Mutating an antibody Fv against a Bifidobacterium ATPase-like protein

The target is an AAA superfamily ATPase-like protein from Bifidobacterium, possibly a single domain of it: MESADQLFTSQYRGNLYENMVVVEIVKRYQALGREPKLFYWRDSNKKEIDLIIEKGGRPLYAVEVKSSSSFNPKSFEILEDLAPDFGLPVDNRFVVYGGDESFATSHGQVIGITDLGRLVG

The starting Fv, numbered sequentially along each chain: VH: EVQLQQSGAELVKPGASVKLSCTSSGFTFTDYAMQWVKQRPEEGLEWIGRIVPRTGRTKYDPKFQGKATITVDTSSNTAYLQLNSLTSEDTALYYCTRPPVGGISPYSYWGQGTLVTVSA VL: DIQMTQSPASLSASVGETVTITCRASGNAGIFLSWFQQKQGKSPQLLVYSASYLLDGVPSRFSGSGSGTQYSLKINSLQPEDFGTYYCQHLYYGLFTFGGGTKLEIK

All structures and binding effects described here are computed predictions, not laboratory measurements.

The starting Fv is the template for heavy-chain p.Arg57Lys with light-chain p.Phe32Asp/p.Tyr53Ser/p.Phe96Ser. Arg57 forms a salt bridge with target Asp81, close to target Lys47. Phe32 rests on target Trp41 and Tyr53 on target Gly56 and Gly57, while Phe96 has no stable contact. Set against the template, this mutant is a far weaker predicted binder. The model cannot place it reliably. Exchanging aromatic rings for small polar groups plausibly removes too much buried surface.

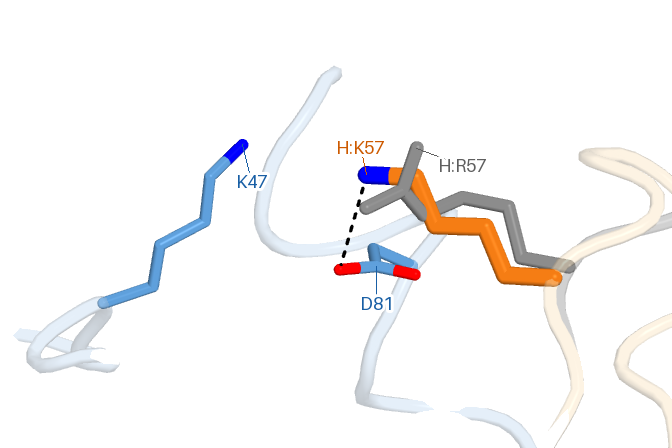
Heavy-chain p.Arg57Lys near target Lys47 and Asp81, with the old side chain gray, the new one orange and target residues blue. Dashes in these pictures mark polar contacts in a single prediction; some don't hold up in repeat predictions, and the text doesn't count them.

Heavy-chain p.Tyr32Trp is combined with light-chain p.Tyr53Leu/p.Tyr93Leu/p.Gly94Met. Tyr32 lies against target Gly87, and Tyr53 against target Gly56 and Gly57. Tyr93 covers target Arg42 to Ser44, bonding backbone to backbone with Ser44, and Gly94 grazes target Trp41 and Asp43. With these mutations, predicted binding goes down sharply. No dependable pose emerges, so the cause is unclear, though flat rings may suit the target's exposed glycine backbone better than branched leucine.

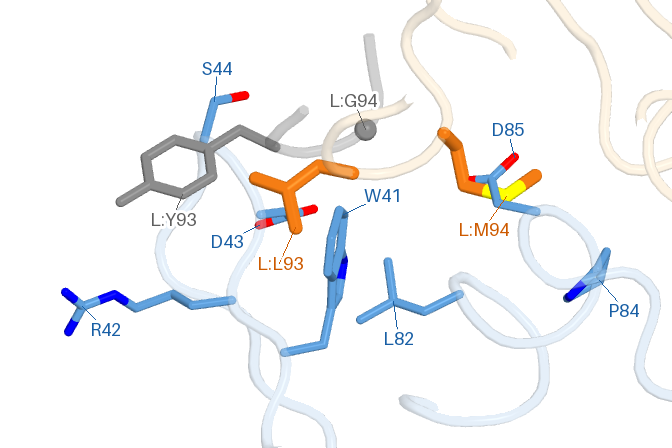
Light-chain p.Tyr93Leu/p.Gly94Met laid onto the template's pose, near target Trp41 to Ser44.

In heavy-chain p.Ala33Ser/p.Ile104Glu, the original Ala33 sits against target Pro84 and Asp85 and shares a backbone hydrogen bond with Pro84. Ile104 only brushes target Pro59 and Phe86. The pair is predicted to be a wash, and the template stays. Ser33 adds a hydrogen bond to target Asp85, Glu104 skims target Leu60, and heavy-chain Gly103 switches its backbone bond from target Phe86 to Pro59. The added bond may merely replace one to water.

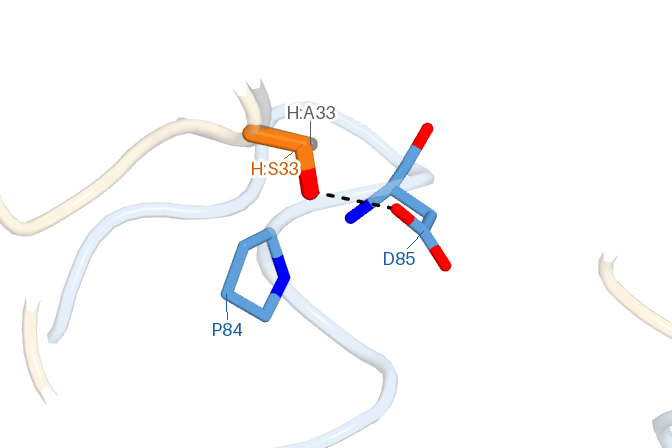
Heavy-chain p.Ala33Ser beside target Pro84 and Asp85.

Heavy-chain p.Arg54Thr/p.Val101Trp changes two loosely engaged residues. Arg54 skims target Glu80, Val90, Ser106 and His107, and Val101 just reaches target Phe86. The mutant is modelled to bind more tightly and becomes the template. Thr54 stays marginal, but Trp101 lies against target Pro59 and Phe86. Heavy-chain Pro99 now meets target Asp85 and light-chain Leu91 meets target Phe86, while heavy-chain Gly102 and Gly103 and light-chain Tyr49 lose hydrogen bonds. The broad indole probably covers a hydrophobic patch that valine leaves open, although it is not tested alone.

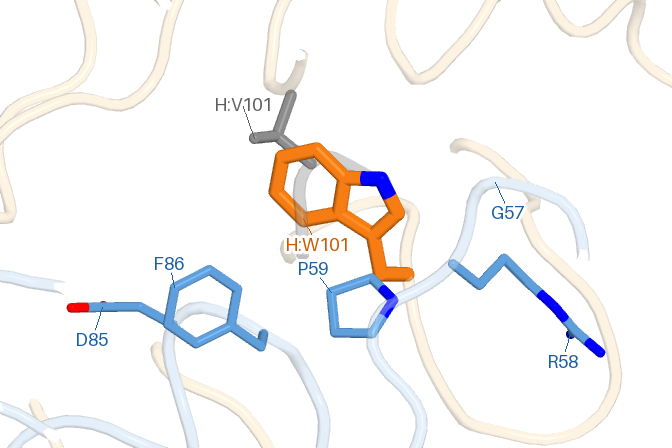
Heavy-chain p.Val101Trp near target Arg58, Pro59 and Phe86, with the earlier binder laid onto the mutant's pose.

Next comes heavy-chain p.Val52Gln/p.Lys59Trp. Val52 contacts target Pro84, and Lys59 forms a salt bridge with target Asp43. In the model, the pair appears to compromise binding severely. The docking is too uncertain to read. Glutamine is a more polar partner for proline and tryptophan cannot balance an acid's charge, so either could contribute.

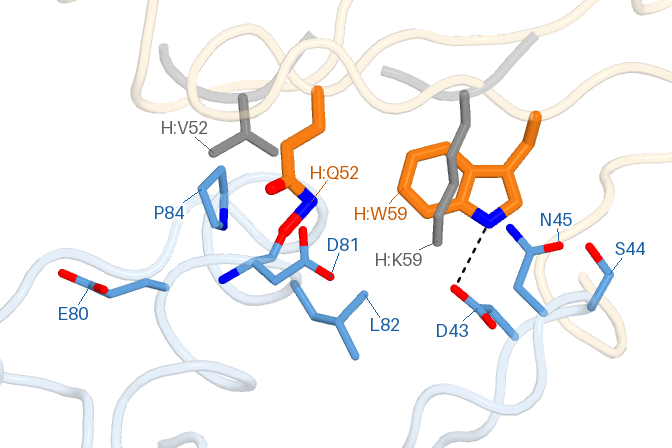
Heavy-chain p.Val52Gln/p.Lys59Trp near target Asp43, Asp81 and Pro84.

Heavy-chain p.Asp31Asn/p.Ile104Asp is paired with light-chain p.Phe32Tyr/p.Leu91Phe. Asp31 touches target Pro89, and Ile104 now grazes target Arg58. Phe32 contacts target Trp41, Pro59 and Phe86, and Leu91 shares Trp41 and Phe86. In silico, affinity improves over the template, and all four mutations are carried forward. Asn31 hydrogen-bonds to the backbone of target Val90 and, through its own backbone, to target Arg93. Asp104 has no lasting contact. Tyr32 extends to target Phe39 and hydrogen-bonds to target Glu54. Target Asp85 gains contact with Phe91 and heavy-chain Arg50, plus a salt bridge from heavy-chain Lys59. Fuller aromatic packing and better polar pairing may both help.

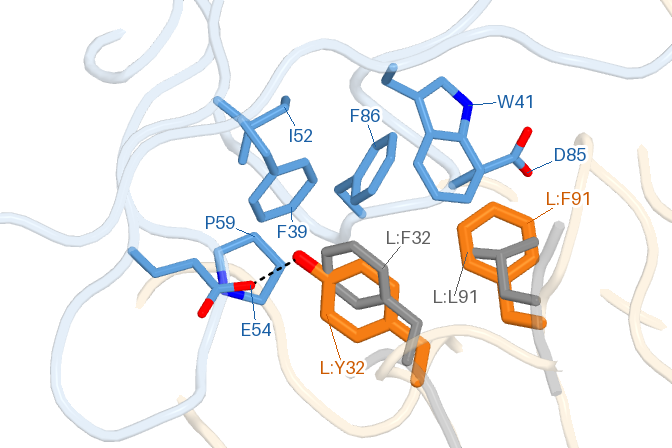
Light-chain p.Phe32Tyr/p.Leu91Phe among target Phe39, Trp41, Glu54, Pro59 and Phe86.

Heavy-chain p.Ala33Gly joins light-chain p.Ser50Lys/p.Tyr93His/p.Gly94Val. Ala33 nestles against target Pro84 and Asp85, and Ser50 hydrogen-bonds to the backbone of target Gly57. Tyr93 contacts target Asp43 and bonds to Ser44, with Gly94 at the fringe. Compared with the template, this is a weaker predicted binder. Gly33 keeps only its backbone bond, His93 loses target Ser44, and Val94 makes glancing contacts. Lys50 trades its hydrogen bond for a salt bridge to target Glu54, while heavy-chain Lys59 loses its bridges to target Asp43 and Asp85. The new charge pair apparently cannot cover these losses.

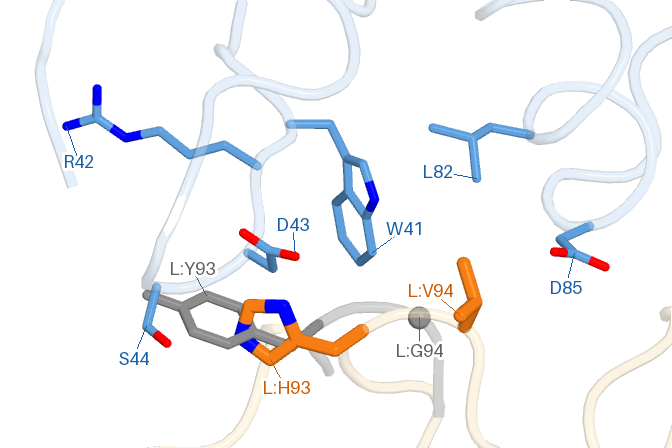
Light-chain p.Tyr93His/p.Gly94Val near target Trp41, Asp43, Ser44 and Leu82.

Heavy-chain p.Thr30Ser/p.Pro99Tyr/p.Gly102Asn comes with light-chain p.Tyr93Lys. Thr30 brushes target Arg93, Pro99 rests on target Asp85, Gly102 skims target Phe86 and Gly87, and Tyr93 holds target Asp43 and Ser44. Making these changes sends predicted binding far down. Ser30 and Lys93 preserve the old contacts, and Tyr99 and Asn102 both engage target Phe86, but heavy-chain Asn31 loses its hydrogen bonds. The contacts explain little of so large a drop. Replacing proline and glycine may disturb the shape of CDR-H3.

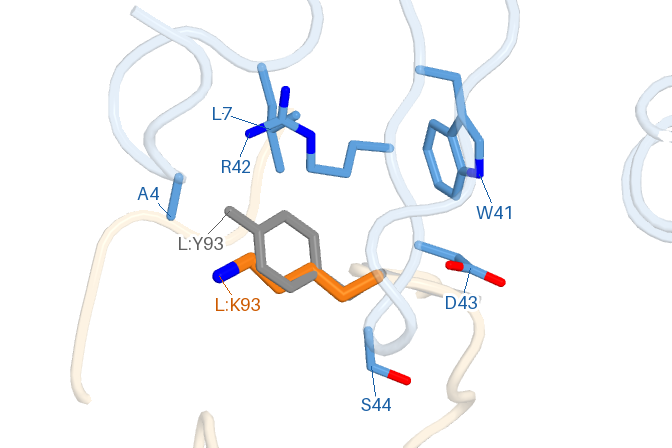
Light-chain p.Tyr93Lys near target Trp41 to Ser44.

Another mutant carries heavy-chain p.Arg57Ala/p.Gly103Met and light-chain p.Tyr32Asn/p.Tyr93Trp. Arg57 pairs with target Asp81, and Gly103 bonds to the backbone of target Gly87. Tyr32 spans the target's aromatic patch around Trp41, and Tyr93 bonds to target Ser44. The combination is predicted to be a setback. Ala57, Met103 and Asn32 give up nearly all those contacts. Trp93 moves to target Trp41, Glu48, Ile49 and Leu82, which seems insufficient to replace the lost charge pairing and ring packing.

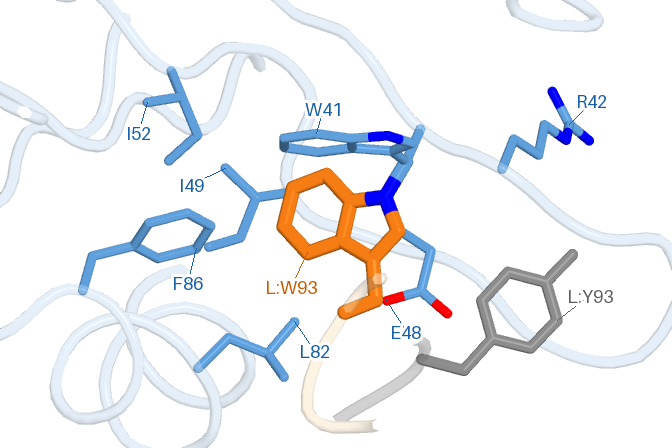
Light-chain p.Tyr93Trp near target Trp41, Glu48, Ile49 and Leu82.

Heavy-chain p.Thr30Gln/p.Ser105Leu is tried with light-chain p.Phe91Ile. Thr30 and Ser105 lightly touch target Arg93 and Arg58 respectively, whereas Phe91 presses against target Trp41, Asp85 and Phe86. This mutant is computed to bind more loosely than the template. Gln30 and Leu105 remain peripheral, and Ile91 scarcely reaches target Trp41. Heavy-chain Asp104 gains a backbone bond to target Arg58, but heavy-chain Asn31 loses its bonds. Isoleucine probably underfills the space the ring occupied.

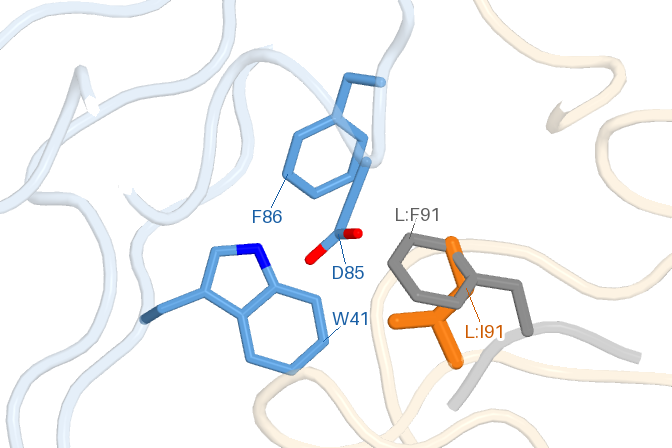
Light-chain p.Phe91Ile beside target Trp41, Asp85 and Phe86.

Heavy-chain p.Ala33Ser/p.Pro106Val accompanies light-chain p.Tyr32Phe/p.Tyr93Phe. Ala33 meets target Pro84 and Asp85, Pro106 leans on target Arg58, and the tyrosines hydrogen-bond to target Glu54 and Ser44 respectively. According to the model, the set appears neutral, so the template is unchanged. Ser33 again bonds to target Asp85, and Val106 keeps target Arg58. Phe32 loses target Glu54 and Trp41 but retains Phe39, Pro59 and Phe86. Phe93 shifts to target Trp41 and Leu82, and light-chain Tyr92 also reaches target Trp41. The new contacts may offset the lost hydrogen bonds.

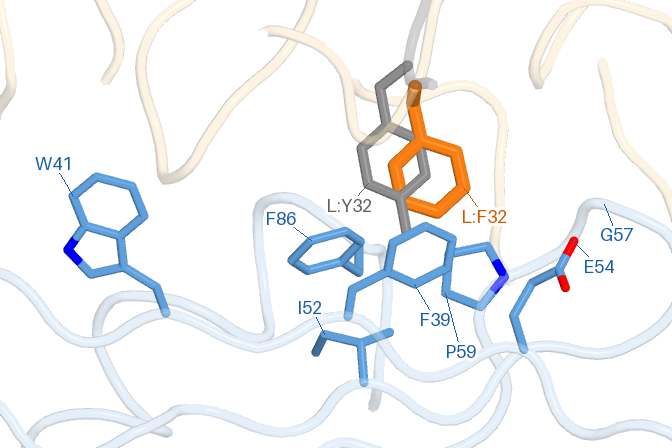
Light-chain p.Tyr32Phe near target Phe39, Trp41, Glu54, Pro59 and Phe86.

Heavy-chain p.Asn31Phe is combined with light-chain p.Tyr93Thr. Asn31 touches target Pro89 and bonds to Val90 and Arg93, while Tyr93 anchors its backbone to target Ser44. Computed affinity declines steeply relative to the template. Phe31 touches target Pro89 and Val90, and Thr93 touches target Asp43 and Ser44, but neither hydrogen-bonds. Heavy-chain Lys59 also loses its bridge to target Asp85. Losing polar anchors on both flanks may matter, though the previous mutant tolerates similar losses.

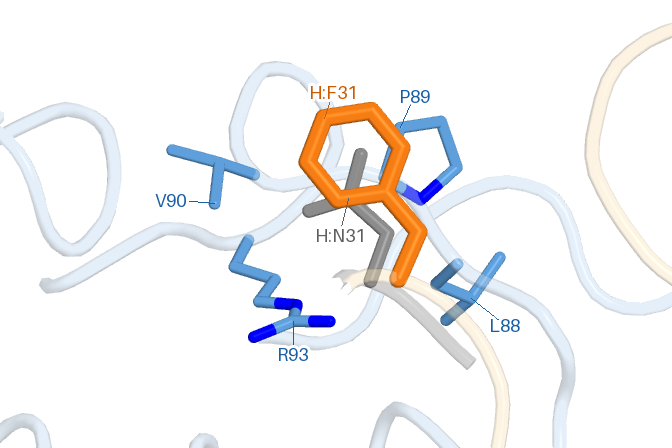
Heavy-chain p.Asn31Phe near target Pro89, Val90 and Arg93.

Light-chain p.Tyr32Ile/p.Phe91Leu/p.Gly94Gln alters both rings facing target Trp41 and Phe86, along with the glycine that skims target Trp41 and Asp43. Against the template, the mutant is a much weaker predicted binder. Ile32 retains only target Phe86 and Leu91 only target Trp41, while Gln94 reaches target Asp43 and Leu82. Leucine served at position 91 in the starting Fv, but alongside an aromatic residue 32. Having neither ring likely leaves the patch poorly covered.

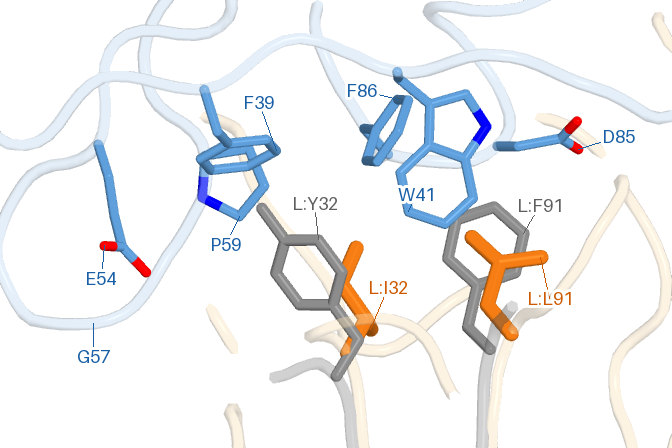
Light-chain p.Tyr32Ile/p.Phe91Leu facing target Phe39, Trp41, Pro59 and Phe86.

Heavy-chain p.Arg50His is paired with light-chain p.Tyr49Asn. Arg50 forms a salt bridge with target Asp85 and bonds to the backbone of target Asp81. Tyr49, a framework residue, covers target Gly57 and Arg58 and bonds to the Gly56 backbone. With this pair, modelled binding falls a long way. No trustworthy complex is found. Histidine is shorter than arginine and mostly uncharged, and asparagine lacks tyrosine's reach, so both anchors may be gone.

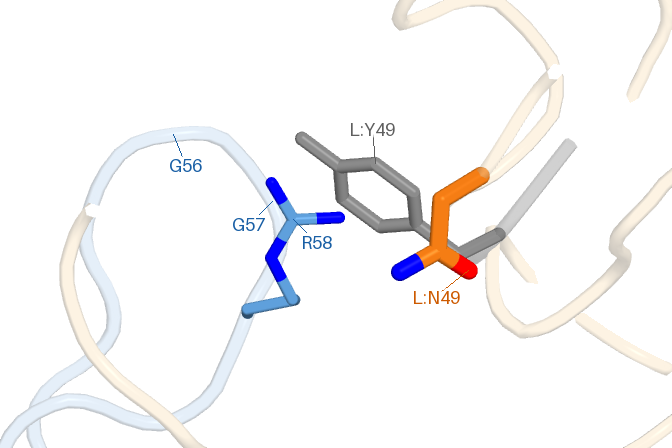
Light-chain p.Tyr49Asn near target Gly56, Gly57 and Arg58.

Heavy-chain p.Gly102Tyr/p.Gly103Leu joins light-chain p.Ser50Ala/p.Tyr93Phe. The glycines lie by target Phe86 and Gly87, with Gly103 bonded to the latter. Ser50 bonds to target Gly57, and Tyr93 to target Ser44. The prediction is a major setback. Tyr102 and Leu103 make backbone bonds to target Arg58, and Leu103 reaches target Leu60, Leu88, Pro89 and Asn92. Ala50 loses its hydrogen bond, and Phe93 turns toward target Trp41, Ile49 and Leu82. Since Phe93 also occurs in a neutral mutant, a distorted glycine turn or the missing Ser50 hydroxyl seems the likelier cause.

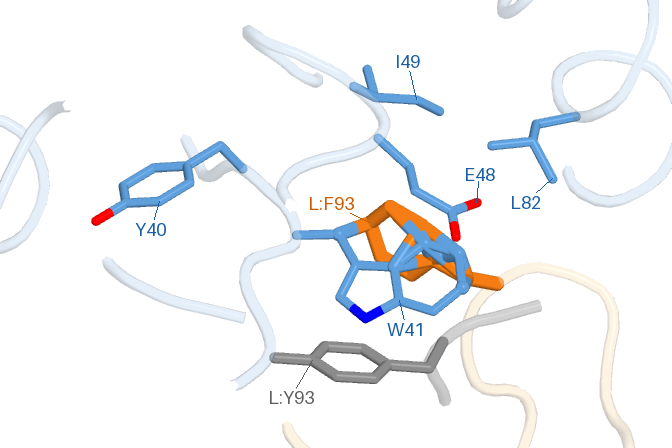
Light-chain p.Tyr93Phe near target Trp41, Ile49 and Leu82, with the template laid onto the mutant's pose.

Heavy-chain p.Pro106Val is tried with light-chain p.Tyr93Asn/p.Phe96Trp. Pro106 contacts target Arg58, Tyr93 holds target Asp43 and Ser44, and Phe96 grazes target Asp85. The mutant is predicted to bind more tightly and becomes the template. Each new residue keeps its predecessor's contacts, including the backbone bonds from Asn93 to target Ser44. Heavy-chain Arg50 and light-chain Tyr49 lose some packing, so the contacts do not explain the gain.

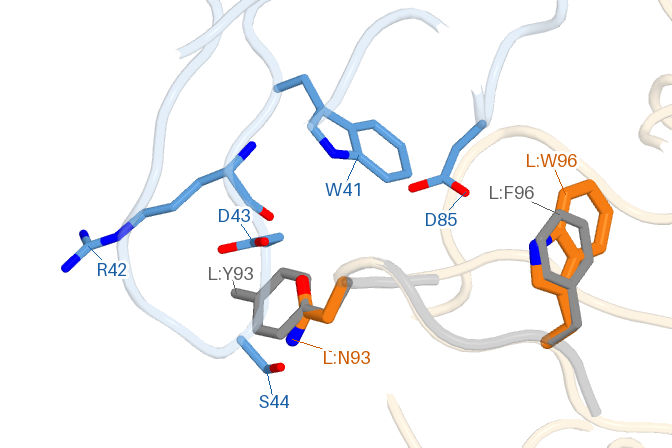
Light-chain p.Tyr93Asn/p.Phe96Trp near target Trp41, Asp43, Ser44 and Asp85.

This is the best design overall, with a confidently modelled interface and far better predicted binding than the start. It carries heavy-chain p.Asp31Asn/p.Arg54Thr/p.Val101Trp/p.Ile104Asp/p.Pro106Val and light-chain p.Phe32Tyr/p.Leu91Phe/p.Tyr93Asn/p.Phe96Trp.

Its sequence is: VH: EVQLQQSGAELVKPGASVKLSCTSSGFTFTNYAMQWVKQRPEEGLEWIGRIVPTTGRTKYDPKFQGKATITVDTSSNTAYLQLNSLTSEDTALYYCTRPPWGGDSVYSYWGQGTLVTVSA VL: DIQMTQSPASLSASVGETVTITCRASGNAGIYLSWFQQKQGKSPQLLVYSASYLLDGVPSRFSGSGSGTQYSLKINSLQPEDFGTYYCQHFYNGLWTFGGGTKLEIK

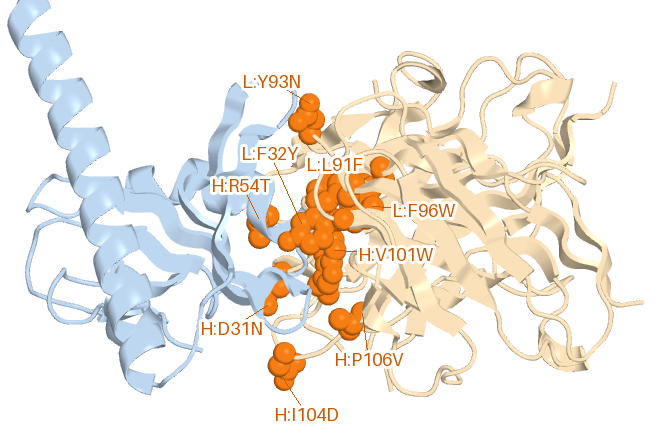
The whole final complex, with the target pale blue, the binder pale orange and side chains that differ from the start as orange spheres.

No mutation is tested alone, so the lessons for single positions are inferences. The predictions favor aromatic rings at heavy-chain 101 and light-chain 32 and 91, covering target Phe39, Trp41, Pro59 and Phe86. They favor basic residues at heavy-chain 50, 57 and 59, facing target Asp85, Asp81 and Asp43 respectively. Target Pro84 suits compact neighbors, with alanine or serine at heavy-chain 33 and valine at heavy-chain 52. Light-chain Tyr49, Ser50 and Tyr53 line target Gly56 and Gly57. On the flanks, the best design uses asparagine at heavy-chain 31, by target Pro89 and Arg93, and at light-chain 93, whose backbone pairs with target Ser44.

The predictions disfavor removing the central rings or the positive charges, and enlarging heavy-chain Gly102 and Gly103 or light-chain Gly94. Every mutant that does so fares worse, even when it gains contacts elsewhere.